The target was a single-stranded DNA-binding protein from Cyanophyceae (cyanobacteria), possibly just one domain of it.

Target sequence: MNNVMIIGHLGGDPEVKYFESGACTSRMLVYLNERYMKNGERQESTHRIPVEVWGKSAEYVANYLRQGSHVAVMGSLTEARWTDQATGENRSRLMVKALRVDNLTPKAGDQANDDNDGYEDEEF

The binder was a 121-residue nanobody, numbered sequentially along its chain rather than by an antibody scheme.

Starting sequence: QVQLQESGGGLVQPGGSLRLSCAASGRIPGVIRMSWFRQAPGKEREFVATALVKRKKTFYADSVQGRFTVSRDNAKNTVYLQMNSLKPEDTAVYYCAIRDVEDSGDFSRYWGQGTQVTVSS

The two are predicted to dock like this:
Amino acid sequence: MNNVMIIGHLGGDPEVKYFESGACTSRMLVYLNERYMKNGERQESTHRIPVEVWGKSAEYVANYLRQGSHVAVMGSLTEARWTDQATGENRSRLMVKALRVDNLTPKAGDQANDDNDGYEDEEF
Amino acid sequence: QVQLQESGGGLVQPGGSLRLSCAASGRIPGVIRMSWFRQAPGKEREFVATALVKRKKTFYADSVQGRFTVSRDNAKNTVYLQMNSLKPEDTAVYYCAIRDVEDSGDFSRYWGQGTQVTVSS
Repeated sequence: MNNVMIIGHLGGDPEVKYFESGACTSRMLVYLNERYMKNGERQESTHRIPVEVWGKSAEYVANYLRQGSHVAVMGSLTEARWTDQATGENRSRLMVKALRVDNLTPKAGDQANDDNDGYEDEEF
Repeated sequence: QVQLQESGGGLVQPGGSLRLSCAASGRIPGVIRMSWFRQAPGKEREFVATALVKRKKTFYADSVQGRFTVSRDNAKNTVYLQMNSLKPEDTAVYYCAIRDVEDSGDFSRYWGQGTQVTVSS
């Protein structure tokens, strides 16, 4: 079993990429803040989790999420591997491949969508 | 039921320009993005350009960056692809595709029938 579930905030706008096939990815850095007590003192640690999503979710994320967006991510832990072209070294890093990204940012009734869309009816 | 139809294709000399249009037969609510794809004979369909509607950002394939521009008219019922500095390798059938919020996969729900663009001297 390989399941990851995290809740946090985006550290920046999603980075969107289109491939020649028409496939689309969005990459995000999700910030997790943990608060705890140590010797009666409040402590905080921050974790920065790279998250990648593909397809429709990638385009949704690119359209609707921005720096500071509050998100819930469900997916799996994966290892991205590549060879550094400059050095020939094999490299890897852990990231979350998202199956689902939920926007937890309050809505227009509580808080508007982004400022450039006071209306919700985008239609063709 | 809603269908997309491209127009504006044709024969043009290298270095020339064409403007493609894509119109829908009805309303498509909840549009996320509008894209152009192309397919040359014997090759797979490839991405050309995308316009995100909410963020109002555009993305282009490396092969067309700086030469093609995707845009949308004020009536929101037509999307355009302005193609400048055309090359023979741009010869293909061009398709428009629209993804809406109801789309459930990695594909666009709406595809046009295509319009032929031929660039030759």

The site spanned a target helix carrying K56, E59, Y60, A62, N63 and Y64, and a neighboring strand and turn running from V16 to G22. At the start, all three CDRs met the helix, while CDR2 and framework residues covered the strand and turn. The target's acidic tail, ending in E122, E123 and F124, lay mainly against CDR1 and the nearby framework.

All structures and binding effects here were computed from models of the complex, not measured. Each trial was compared with the baseline, meaning the best design up to that point.

## Trial 1: G105->K

The binder's G105, in CDR3, only grazed target K56. Replacing it with lysine was predicted to impair binding severely, and the variant had no reliable docked position. A positive charge near K56 might be unwelcome, but the loop may simply have needed the backbone freedom of glycine.

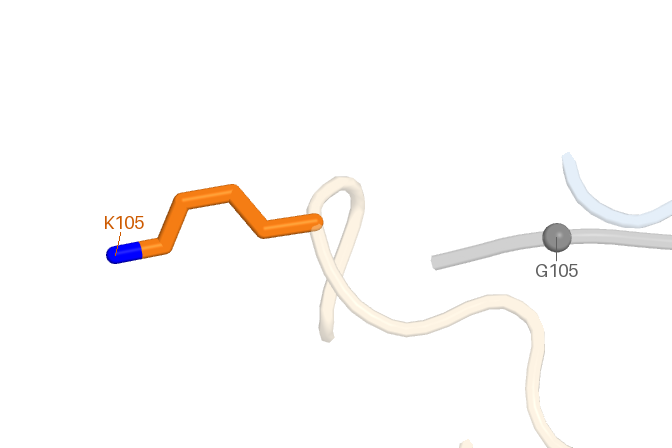
G105->K is laid onto the earlier design's pose, with no target residue near enough to draw; in close-ups the old side chain is gray, the new one orange and target residues blue. These views use one predicted model apiece and draw its polar contacts as dashes; only those that persist from model to model count as bonds in the text.

## Trial 2: S104->P and F107->Y

Both changes were in CDR3, where S104 brushed target K56 and F107 had no consistent contact with the target. Predicted affinity decreased sharply, leaving no dependable model of the new contacts. Proline restricts the backbone and tyrosine adds a hydroxyl, so either could have disturbed the loop, and this trial could not separate them.

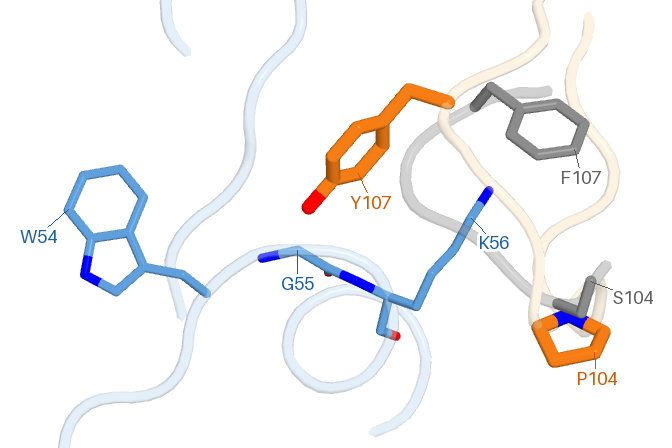
S104->P and F107->Y are shown with target W54, G55 and K56.

## Trial 3: R33->Q and V53->I

R33 in CDR1 lay against target E59 and formed a salt bridge with it, while V53 in CDR2 touched E122 in the target's tail. Together, the changes were predicted to destabilize the complex greatly, and the binding mode became uncertain. Glutamine removed a charge and isoleucine added bulk, but neither could be blamed individually.

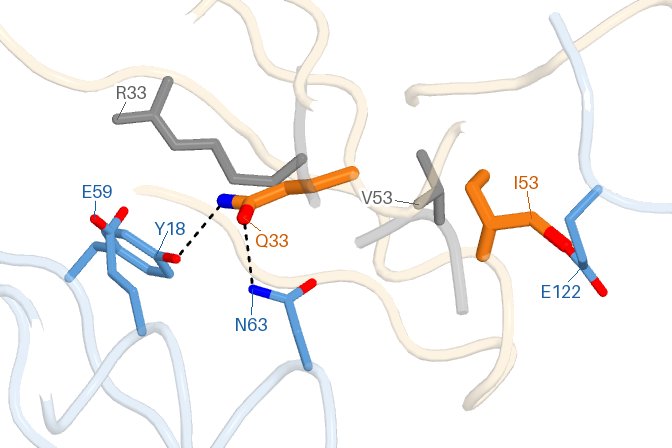
R33->Q and V53->I appear with target Y18, E59, N63 and E122.

## Trial 4: G105->L

The CDR3 glycine that skimmed target K56 became leucine. The result was a large decrease in predicted affinity, with no convincing placement of the nanobody. Since an uncharged residue fared as poorly as lysine, added bulk or lost flexibility seemed a likelier cause than charge.

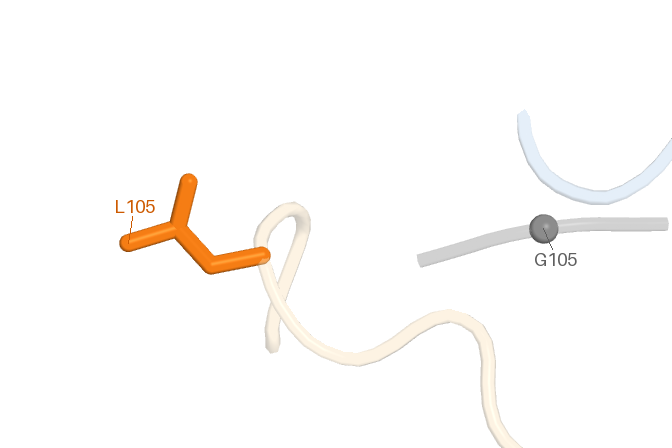
G105->L is overlaid on the earlier design's pose, with no target residue close enough to show.

## Trial 5: G30->S

G30 in CDR1 made a backbone-to-backbone hydrogen bond with target E122. Serine here was predicted to impair binding badly, and no trustworthy arrangement emerged. Serine can make the same backbone bond in principle, so the loop may have relied on a conformation that favors glycine.

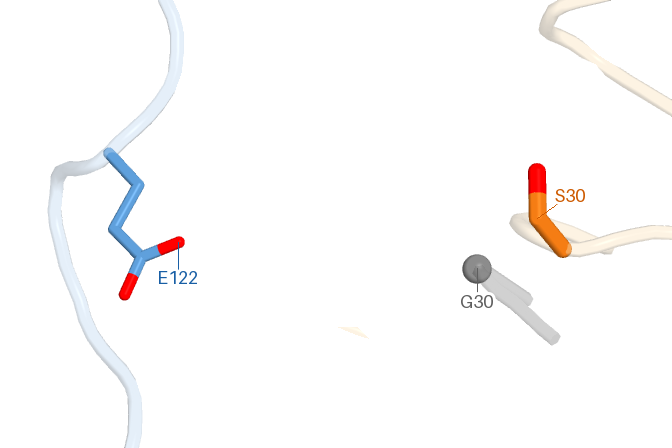
G30->S is shown beside target E122.

## Trial 6: I32->L and S104->P

I32 in CDR1 rested against target E59 and hydrogen-bonded to target N63 through its backbone. S104 in CDR3 had only a glancing contact with target K56. Predicted affinity increased, and both changes were carried into the new baseline.

L32 kept the bond to N63 but no longer leaned on E59, and P104 made no steady target contact. The binder also lost tail contacts, from V53 and R72 to E122 and from V79 to F124. These losses do not explain the gain. Proline may have stiffened CDR3, or leucine may have suited CDR1 better, but neither was tested alone.

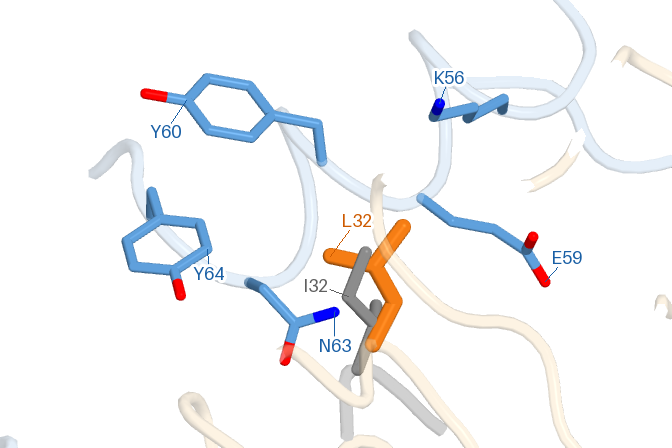
I32->L is shown with target K56, E59, Y60, N63 and Y64.

## Trial 7: K54->R

K54 in CDR2 hydrogen-bonded through its backbone to target N63 and nestled against N63, Y64 and N116. Arginine was predicted to destabilize the complex strongly, and the nanobody could not be placed with confidence. The charge was unchanged, which suggests that the broader guanidinium group fitted this spot less well than lysine's slim chain.

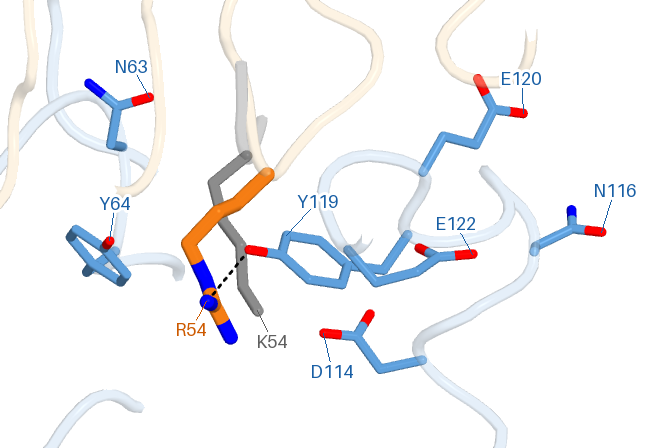
K54->R appears with target N63, Y64, D114, N116, Y119, E120 and E122.

## Trial 8: F107->Y

F107 in CDR3, still without a lasting target contact, was now changed by itself. Predicted affinity decreased steeply, and the docking was unreliable. The contacts offer no explanation, though the hydroxyl may have upset how CDR3 folded against the nanobody. Because the current baseline contained P104, this result also made tyrosine the likelier cause of the loss in trial 2.

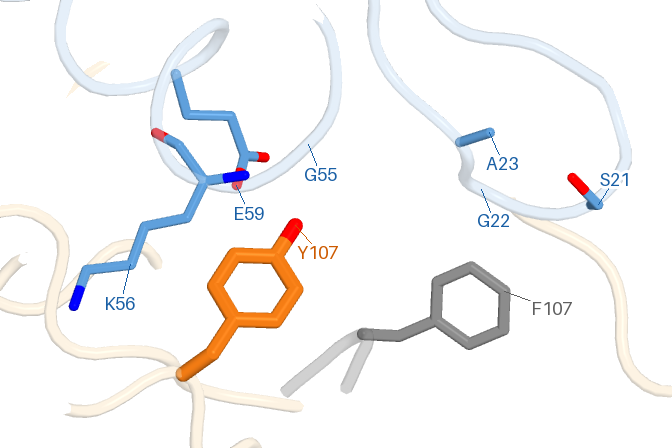
F107->Y is laid onto the earlier design's pose, with target S21, G22, A23, G55, K56 and E59.

## Trial 9: G105->S

In this baseline, the binder's G105 had no steady contact with the target. Serine was predicted to impair binding heavily and gave no credible bound model. Charged, hydrophobic and small polar replacements had now all lost, which points to a need for glycine itself, probably to shape CDR3.

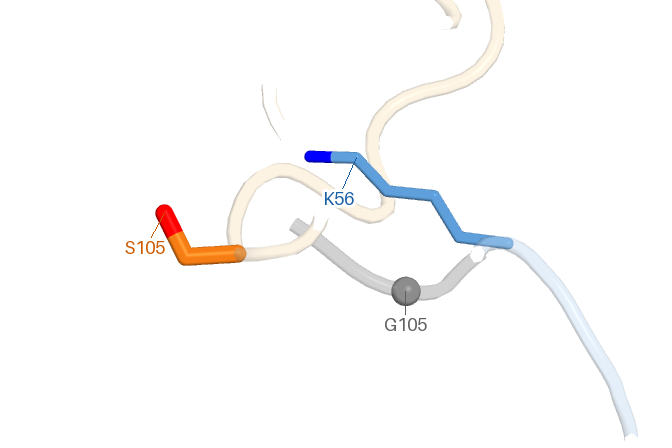
G105->S is overlaid on the earlier design's pose, near target K56.

## Trial 10: P29->S and F59->I

P29 in CDR1 lightly touched target E122 and E123, while the binder's F59 in CDR2 lay over target V16 and Y18. The pair caused a large decrease in predicted affinity, and the new contacts could not be established. Serine may have loosened CDR1, or isoleucine may have covered the strand less well than a flat aromatic ring.

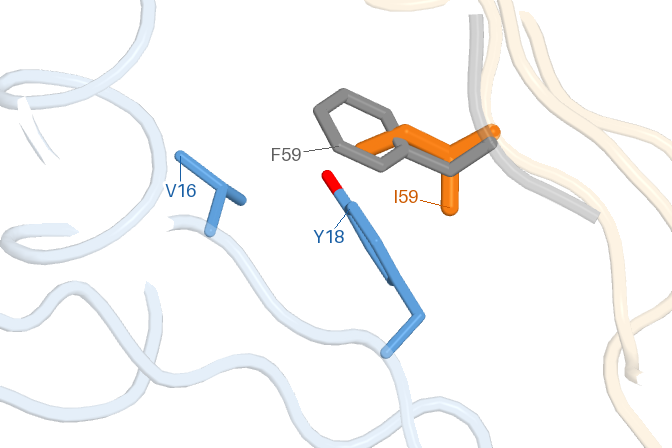
F59->I is placed on the earlier design's pose, with target V16 and Y18.

## Trial 11: P29->R

The binder's P29, at the fringe of target E122 and E123, was changed alone to arginine. This was predicted to destabilize the complex severely, with no well-defined binding mode. A positive side chain might have complemented the acidic tail, but proline's constraint on CDR1 was perhaps worth more than a charge pair with a probably mobile segment.

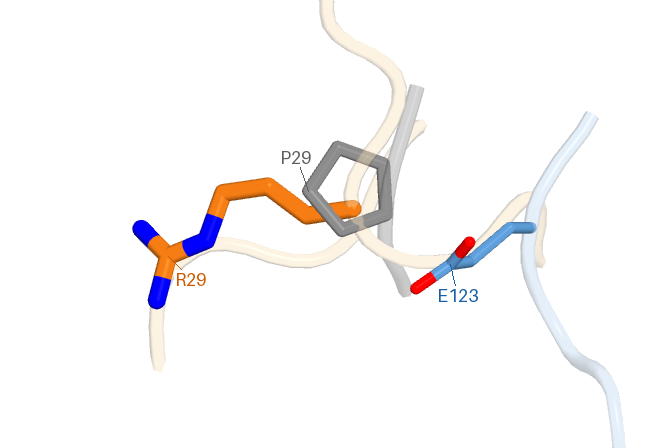
P29->R is laid onto the earlier design's pose, beside target E123.

## Trial 12: I28->R and L32->W

In CDR1, I28 sat against target F124 and shared a backbone hydrogen bond with it, while the backbone of L32 bonded to target N63. Binding was predicted to be greatly impaired, and no dependable complex resulted. Arginine could have spoiled a hydrophobic contact, or tryptophan could have crowded the helix; their effects were not separated.

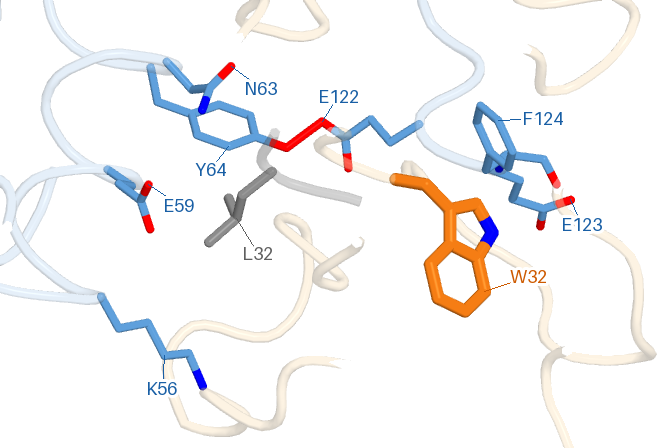
L32->W is overlaid on the earlier design's pose, with target K56, E59, N63, Y64, E122, E123 and F124.

## Trial 13: P29->A and L32->F

These CDR1 changes replaced the proline skirting target E122 and E123 and the leucine whose backbone bonded to target N63. Predicted affinity decreased by a wide margin, and the nanobody's placement was uncertain. Every variant lacking P29 had lost, so alanine alone might account for it. An aromatic ring at binder position 32 remained suspect but unproven.

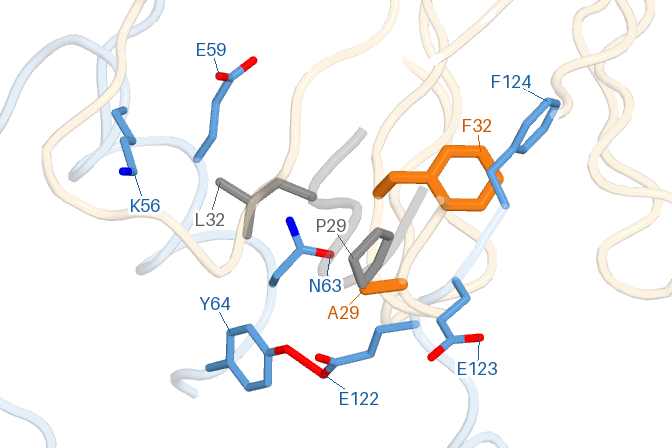
P29->A and L32->F are placed on the earlier design's pose, with target K56, E59, N63, Y64, E122, E123 and F124.

## Trial 14: L52->V and F59->M

In CDR2, L52 contacted A62 on the target helix, and F59 covered target V16 and Y18. The combination was predicted to destabilize the complex markedly, without yielding a reliable structure. Both replacements were hydrophobic, so shape may have mattered: valine has less reach than leucine, and methionine lacks a ring to set against Y18.

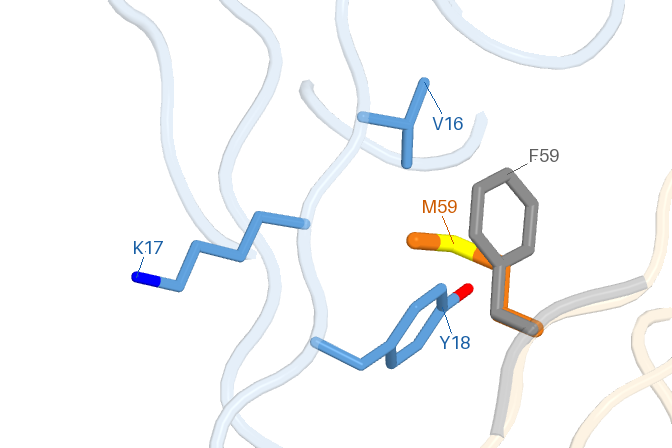
F59->M is laid onto the earlier design's pose, with target V16, K17 and Y18.

## Trial 15: L52->N and F107->V

The binder's L52 leaned on target A62, whereas F107 made no regular target contact. A large decrease in predicted affinity followed, with no convincing bound arrangement. Asparagine is a poor partner for alanine's methyl group, and valine may have removed internal support from CDR3. Either could explain the loss.

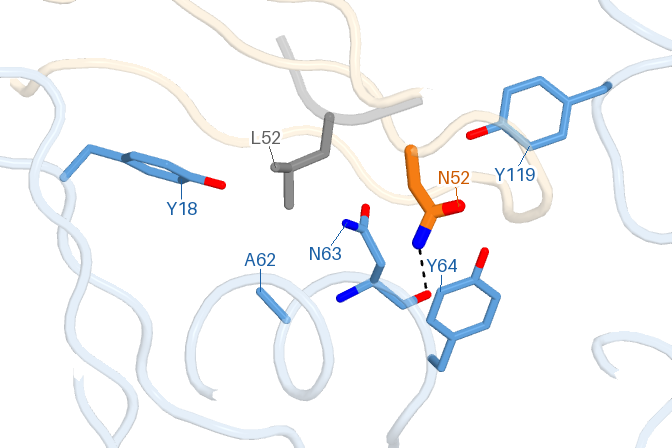
L52->N appears with target Y18, A62, N63, Y64 and Y119.

## Trial 16: R33->S

R33 in CDR1, which lay along target E59 and formed a salt bridge with it, became serine. This was predicted to improve binding, and the change joined the baseline.

S33 hydrogen-bonded to E59 and the nanobody shifted. Its L32 now nestled against target K56, E59 and Y60, while its F47 lost contact with target G22. The shorter side chain probably let CDR1 settle closer to the helix while keeping a polar link to E59. The loss in trial 3 therefore need not have come from removing the charge; glutamine's greater length or V53->I could have caused it.

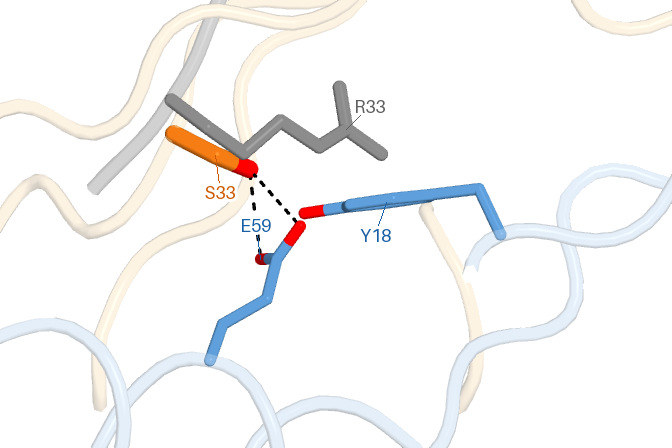
R33->S is shown with target Y18 and E59.

## What this target wants

The best design carried I32->L, R33->S and S104->P. Its predicted affinity was far higher than that of the start, although the modelled interface was only moderately confident.

Final sequence: QVQLQESGGGLVQPGGSLRLSCAASGRIPGVLSMSWFRQAPGKEREFVATALVKRKKTFYADSVQGRFTVSRDNAKNTVYLQMNSLKPEDTAVYYCAIRDVEDPGDFSRYWGQGTQVTVSS

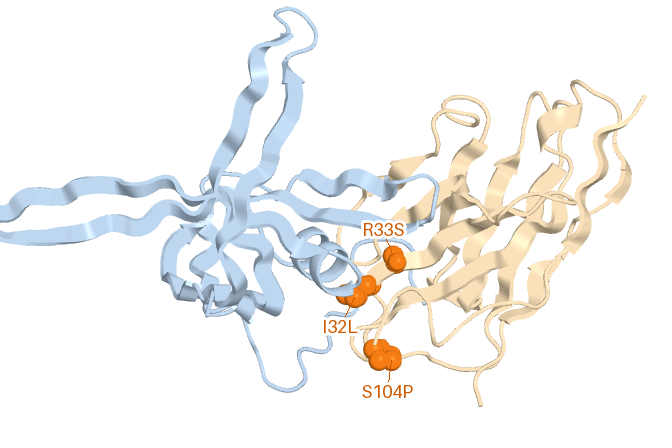
The whole final complex is shown with the target pale blue, the binder pale orange and side chains that differ from the start as orange spheres.

On the target helix, the predictions favored an aliphatic leucine at binder position 32 and a small hydrogen-bonding residue at 33. Target E59 still had a salt bridge, from the binder's R99. Backbone groups supplied much of the rest, with binder L32, V53 and K54 bonding to target N63, and V101 and D103 to target K56. Lysine was preferred to arginine at binder position 54, beside target N63 and Y64.

On the strand and turn, the models favored broad, mostly aromatic coverage: binder F47, T50 and F59 around target Y18, and F37 against target G22. Binder F47 also shared a backbone bond with target E20, and R55 formed a salt bridge with target D13. Like charges remained close, binder E46 to target E20 and binder R55 to target R66, but neither pair was tested. The acidic tail made no steady contacts in the final model.

The predictions argued against replacing the binder's P29, G30, G105 or F107, which probably shaped the loops despite little side-chain contact with the target. Less firmly, since the evidence came from paired changes, they favored keeping L52 and F59 and avoiding aromatic bulk at position 32.